Editing a nanobody against an Enterobacter kobei DUF4354 family protein

Target, the DUF4354 family protein: MFYKIIMFVYAALIFPTFASQVDDIAVFAFENSIGSISDNRNEAYVKSFNVTITNLSNEKVDLKGLCLKAFSPDKQSFVLHEADEILLTGSLKGNESLDGQATFVSKNSDVHNASMLKISKSC

Starting nanobody (numbered sequentially along the chain): QVQLVETGGGLVQAGGSLRLSCVASGGFSSIDRVGWFRQAPGKERDFVAGIYINTGKTYYQDSVKGRFTISRDNAKNTVYLQMNSLKPEDTAVYYCKARLRWFSLSDLTNHVWGRGTLVTVSS

Structure prediction before any mutation:
């Protein structure tokens, strides 16, 4: 939310495109489930979130080509394992929101520390 | 092991209707949600519609909202795609995909694809 104000200041100083569409996308993430799956020789750890993506700008945003990533408080990142497709390919008019679930999986338990989700141009 | 079989494809005139079926062998107990995807020649596979098996919550790509309806019959282990007001641009191979509650621990795979069914919409 406050990021928007900072981006306008920087854009005024430099001329180039100021806020990218990614900068005006807010991601709200609430833990849905946390757990693990194991058999005799293997294990995996799972964390899923209920996610709301909101376009804070007045311009339409297309989510296709963007990436949803998760981060722990110590800045370790996690790659999305799966999400509701509308979160990956949907489009948002100004001030519109989309809801869905996103799931992260890892062979170690570090993924259980994921607590923040962001939209990124970089996968 | 879950296997998916699509049926109901065929040739239909523009403005017509078709109902696709996706039957899950082994039942729905390991399935979290089912989605329909389509692939036109020379294009990437695109999301069409999805449904959560337990709640019945649905979601749709914008291009099919109001024309297509996804539904489920848990007693028959079947998900349907009712396609109305068909257009030539709806011509594609339609695939169903099941997202599993569990993961393959060897490669973290958590989904199964059907073989596809061809839908051709003539003008």
């Amino acid at each position: 939310m406050f990021y928007k104000i900072i981006m306008f200041v920087y854009a005024a100083l430099i001329f180039p495109t100021f806020a990218s569409q990614v900068d005006d996308i807010a991601v709200f993430a609430f833990e849905n489930s946390i757990g693990s799956i194991s058999d005799n020789r293997n294990e995996a750890y799972v964390k899923s979130f209920n996610v709301t993506i909101t376009n804070l700008s007045n311009e339409k945003v297309d989510l296709k080509g963007l990436c949803l990533k998760a981060f722990s408080p110590d800045k370790q990142s996690f790659v999305l394992h799966e999400a509701d497709e509308i979160l990956l390919t949907g489009s948002l008019k100004g001030n519109e929101s989309l809801d869905g679930q996103a799931t992260f999986v890892s062979k170690n338990s570090d993924v259980h520390n994921a607590s923040m989700l962001k939209i990124s141009k970089s996968c | 092991q879950v296997q998916l079989v699509e049926t109901g494809g065929g040739l239909v005139q523009a403005g017509g209707s078709l109902r696709l079926s996706c039957v899950a062998s082994g039942g729905f107990s390991s399935i979290d949600r089912v989605g329909w995807f389509r692939q036109a020649p020379g294009k990437e596979r695109d999301f069409v519609a999805g449904i959560y098996i337990n709640t019945g919550k649905t979601y749709y790509q914008d291009s099919v909202k109001g024309r297509f309806t996804i539904s489920r019959d848990n007693a028959k282990n079947t998900v349907y795609l009712q396609m109305n007001s068909l257009k030539p641009e709806d011509t594609a191979v339609y695939y169903c995909k099941a997202r599993l509650r569990w993961f393959s621990l060897s490669d973290l795979t958590n989904h199964v694809w059907g073989r596809g069914t061809l839908v051709t919409v003539s003008s």

All structures and binding effects described here were predicted by computation, and none was measured.

Trial 1 made R101A and L105D in CDR3, and predicted binding was far weaker than for the starting design. No reliable pose emerged. R101 had made no steady contact, but L105 had rested against target I37, S38, D39, N42, E43 and A44, with its backbone hydrogen-bonded to target K107. An aspartate would probably be repelled by the acidic members of that patch, although R101A may have contributed too.

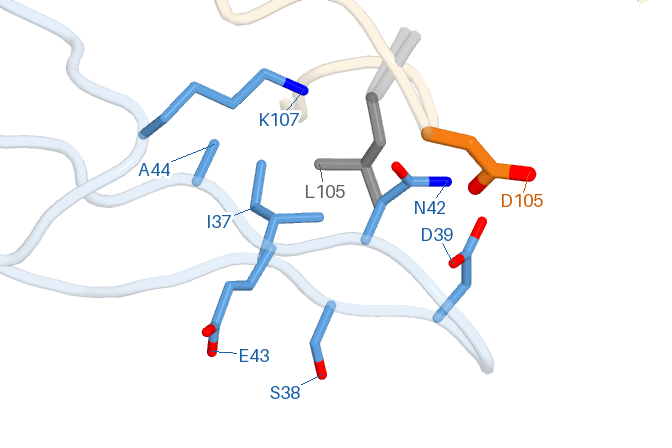
L105D overlaid on the earlier pose near target I37, D39 and E43, with the old side chain gray, the new one orange and target residues blue. The close-ups each come from a single predicted structure, whose polar contacts are dashed; a bond that most other predictions lack is treated as absent in the text.

Trial 2 combined Y52R and Y59N in CDR2 with L108I in CDR3, and it underperformed the start badly in silico. Both tyrosines had hydrogen-bonded to target D84, while L108 had lain against target V105 and K107 and made a backbone hydrogen bond to target H81. The variant could not be placed with confidence. Losing both tyrosines may have left the aspartate short of partners, or the branch near isoleucine's backbone may have strained the loop.

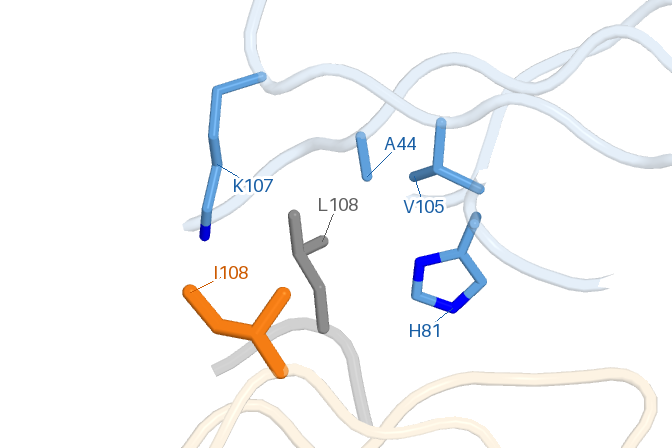
L108I overlaid on the earlier pose beside target H81, V105 and K107.

Trial 3, R99Q with N110Y in CDR3, gave much weaker predicted binding. R99 had formed a salt bridge with target E82 and a hydrogen bond to the backbone of target A83, and N110 had hydrogen-bonded to the same glutamate. Glutamine lacks the charge and tyrosine is much bulkier than asparagine, so either could have disrupted this network, but there was no dependable pose to check.

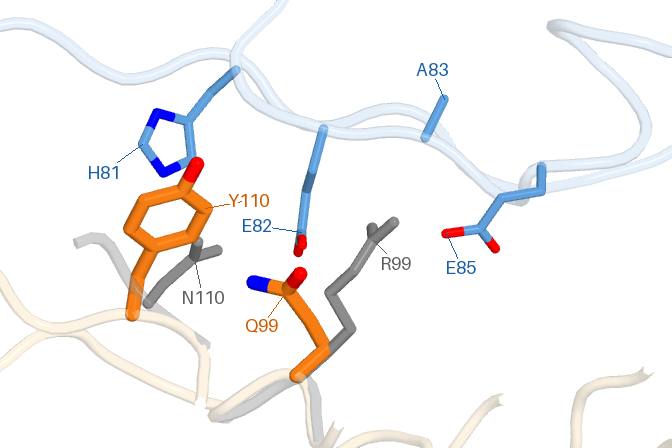
R99Q and N110Y overlaid on the earlier pose near target H81, E82 and A83.

Trial 4 made F103L alone in CDR3 and outperformed the start in silico, becoming the current lead. The phenylalanine had sat on a largely hydrophobic patch of target I37, V46, H81 and V105. The leucine only grazed target I37, and binder L105 lost its backbone bond to target K107. A smaller, more flexible hydrophobe may have fitted more comfortably, but the contacts did not explain the gain.

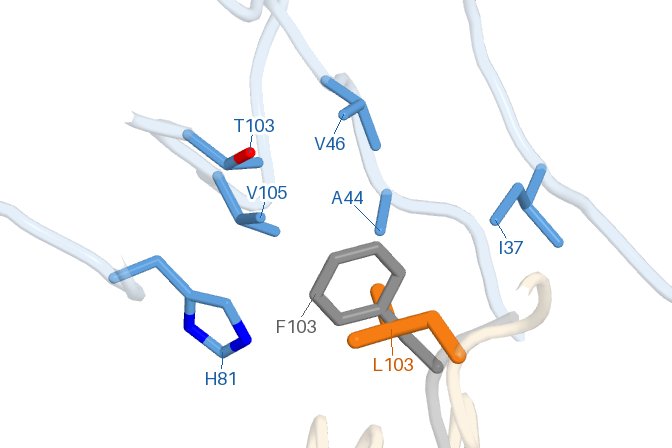
F103L among target I37, V46, H81 and V105.

Trial 5 added Y59L and L105N to the current lead, and predicted binding became far weaker, with no trustworthy pose. Leucine could not reproduce the tyrosine's hydrogen bond to target D84, and asparagine put a polar amide where L105 had offered a nonpolar surface to target I37 and its neighbours. The two effects could not be separated.

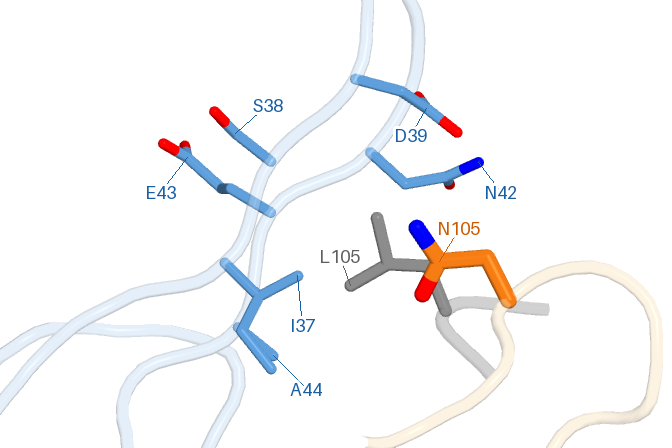
L105N overlaid on the earlier pose near target I37, D39, N42 and E43.

Trial 6 paired Y59N in CDR2 with S104D in CDR3, and predicted binding was stronger. N59 gave up the tyrosine's contacts with target D84 but stayed against target I86. Position 104 had no steady contact before or after. Elsewhere, binder R33 settled against target D84 and gained a salt bridge to target E85, and binder R99 gained one to target D84. Binder L105 and L108 lost touch with target A44 and V105, respectively. Better charge pairing plausibly outweighed those losses, though neither edit could be credited alone. Both joined F103L in the current lead.

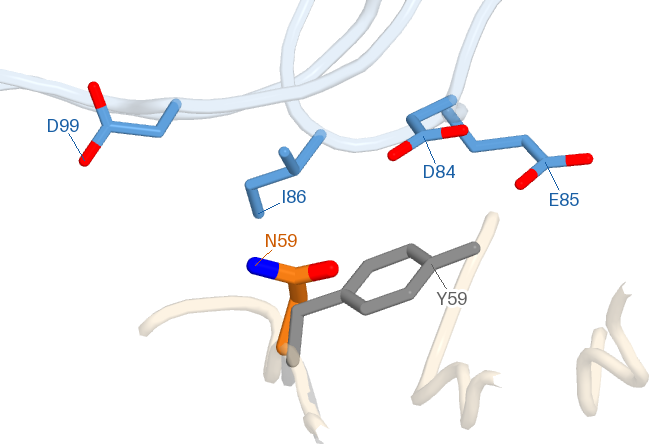
Y59N beside target D84, E85, I86 and D99.

Trial 7 tested Y52R by itself, and it underperformed the current lead by a wide margin in silico. Y52 had leaned on target D84 and hydrogen-bonded to it. The arginine instead formed a salt bridge with target E85, and the nanobody adopted a different pose. With binder R33 and R99 already serving this acidic stretch, another arginine may have had no room in the old arrangement.

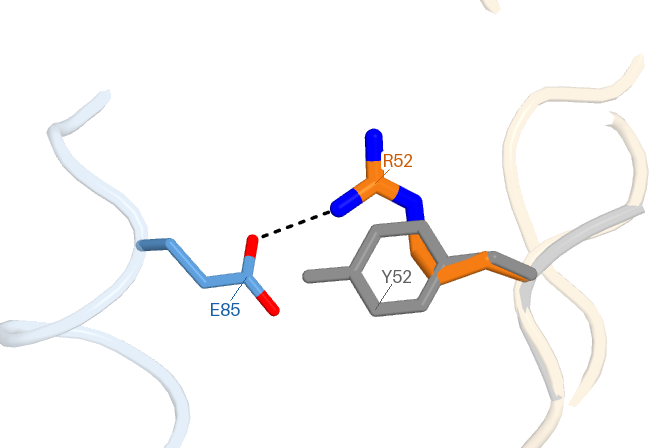
Y52R near target E85, with the old binder overlaid on the new pose.

Trial 8 made Y52V and L105D, which left predicted binding far weaker and the pose unresolved. Valine could not hydrogen-bond to target D84 through its side chain, and the aspartate would again have faced target D39 and E43. Either might have accounted for the loss.

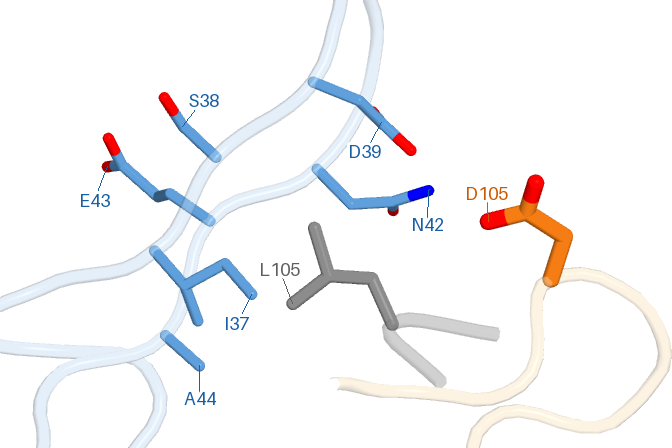
L105D overlaid on the earlier pose beside target S38, D39, N42 and E43.

In trial 9, L105F and N110Q together underperformed heavily in silico. L105 had fitted against target I37, S38, D39, N42 and E43, while N110 by then only brushed target H81 and E82. Both edits kept the general chemistry but added size, so crowding was a possible cause, though no credible pose was available to confirm it.

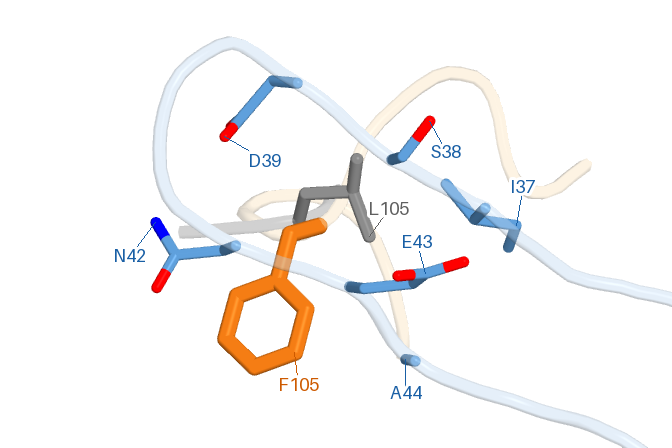
L105F near target I37, S38, D39, N42 and E43.

Trial 10 brought K57Y in CDR2 together with L108I, and predicted binding was much weaker. K57 had made only glancing contact with target D99, and L108 had kept its backbone bond to target H81. The variant found no convincing pose. Removing a positive charge near an aspartate may have hurt, as may the isoleucine shared with trial 2.

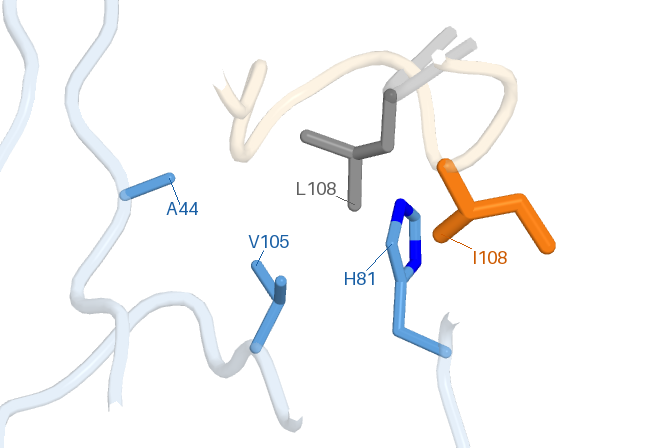
L108I overlaid on the earlier pose near target A44, H81 and V105.

Trial 11, K97N plus W102N in CDR3, greatly underperformed the current lead in silico. K97 had formed salt bridges with target E82 and E85, whereas W102 had just skimmed target I37. The new pose was uncertain. The lost charge was the more obvious suspect, but the tryptophan could also have supported the loop's shape.

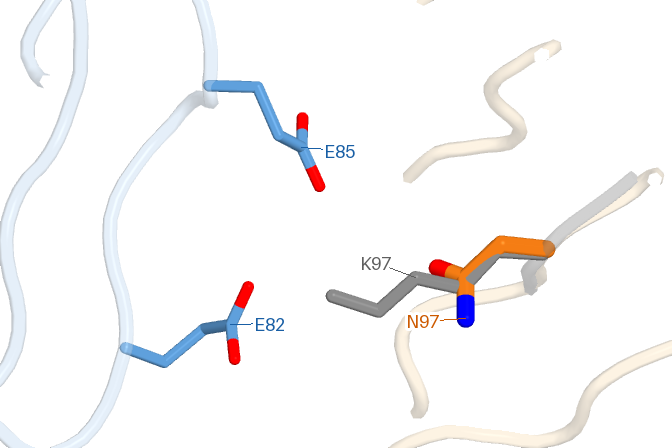
K97N overlaid on the earlier pose beside target E82 and E85.

Trial 12 made R99K, N110T and H111Y in CDR3, and predicted binding came out far weaker. K99 stayed against target E82 but lacked the arginine's salt bridge to target D84. T110 settled against target H81, and Y111 lost the histidine's faint contact with target E82. Binder R33 gained bonds to target E82 and A83, but framework Q61 lost its hydrogen bond to target T89, and binder L103 came away from target H81 and V105. The edits together seemed to loosen the interface well beyond their own positions.

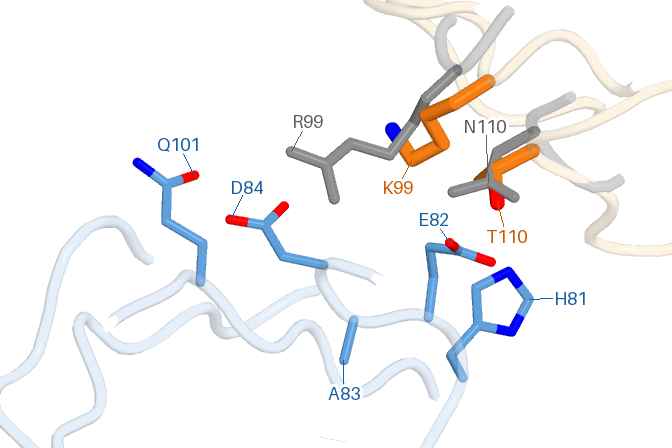
R99K and N110T near target H81, E82, A83 and D84.

Trial 13 combined D32Q in CDR1 with L108H in CDR3 and underperformed sharply in silico. Position 32 grazed target Q101 either way. H108 touched target H81 only lightly, without the backbone hydrogen bond, and binder L103 lost contact with target V105. Binder R99 regained bonds to target E82 and A83, but these apparently did not offset a poorer seating of CDR3.

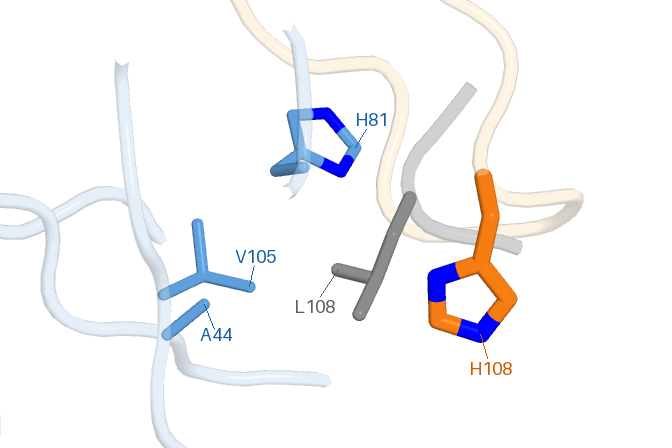
L108H beside target A44, H81 and V105.

Trial 14 made R33Y in CDR1, Y52R in CDR2 and T109G in CDR3, and it outperformed the current lead in silico. Y33 lost the arginine's salt bridges to target D84 and E85 but still lay against that aspartate. R52 took over the bridge to target D84 and also contacted target Q101. Position 109 had no steady contact in either form. Further out, framework E44 gained a salt bridge to target K64, binder K57 gained one to target D99, and binder N59 hydrogen-bonded to that residue's backbone.

The contrast with trial 7 suggested that removing the arginine at 33 made room for one at 52, although added flexibility from glycine could also have mattered. All three edits were carried forward.

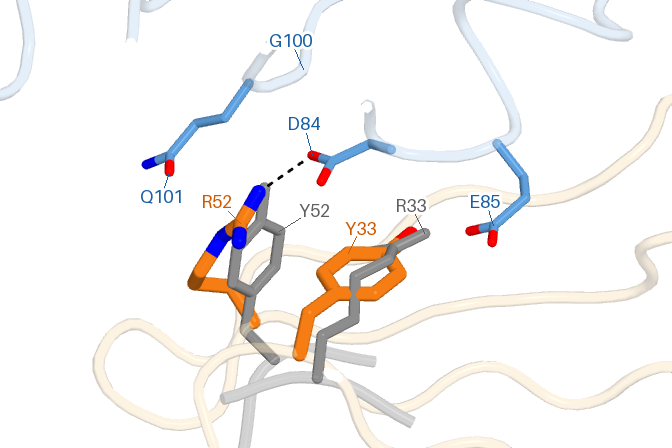
R33Y and Y52R near target D84, E85 and Q101.

Trial 15 made S30I in CDR1 and the reversion D104S, and predicted binding was essentially unchanged, so the current lead stayed. Position 30 made no steady contact either way, and S104 only brushed target I37. Binder W102 gained contact with target I37 and V46, and binder L105 with target A44. Meanwhile, binder L103 left target H81 and V105, and binder K97 lost its bridge to target E82. The gains and losses may simply have cancelled.

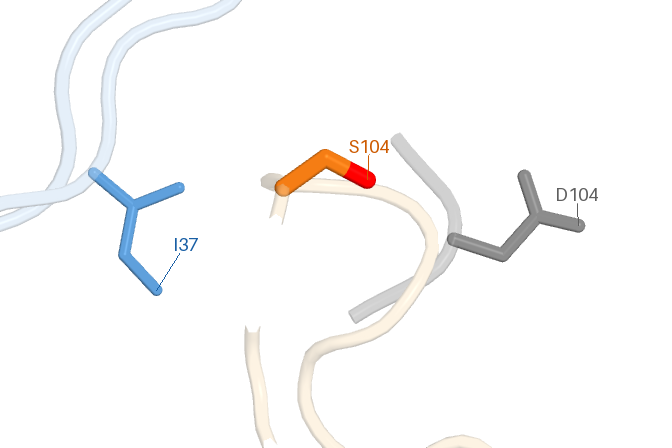
D104S near target I37, with the old binder overlaid on the new pose.

The best design overall came from trial 14 and carried R33Y, Y52R, Y59N, F103L, S104D and T109G. Its predicted binding was far stronger than that of the start, and its interface was modelled with confidence.

Final sequence: QVQLVETGGGLVQAGGSLRLSCVASGGFSSIDYVGWFRQAPGKERDFVAGIRINTGKTNYQDSVKGRFTISRDNAKNTVYLQMNSLKPEDTAVYYCKARLRWLDLSDLGNHVWGRGTLVTVSS

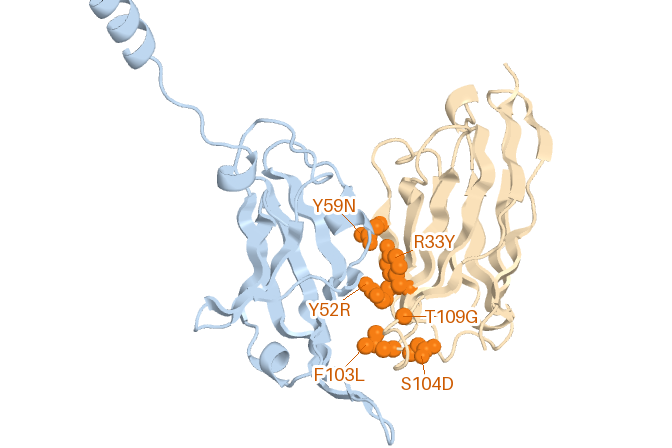
The final complex, with the target pale blue, the binder pale orange and side chains that differ from the start as orange spheres.

For this target, the predictions favored well-placed positive charge facing its acidic E82, D84, E85 and D99, supplied by binder R52, K57, K97 and R99. Context mattered, since R52 was favored only alongside Y33 and G109. Around that core, a small polar N59 reached target I86 and the backbone of target D99. The framework contributed too, with aromatic F37 and F47 against target E85, acidic E44 paired with target K64, and Q61 hydrogen-bonded to target T89.

In CDR3, the predictions favored leucines: L103 on target H81 and V105, L105 on the patch spanning target I37 to E43, and L108 with its backbone bonded to target H81. They argued against arginines at both 33 and 52, against replacing K97 or R99, against acidic, polar or aromatic residues at 105, and against isoleucine or histidine at 108. Most of those warnings came from combined edits, so they were less certain for any single position.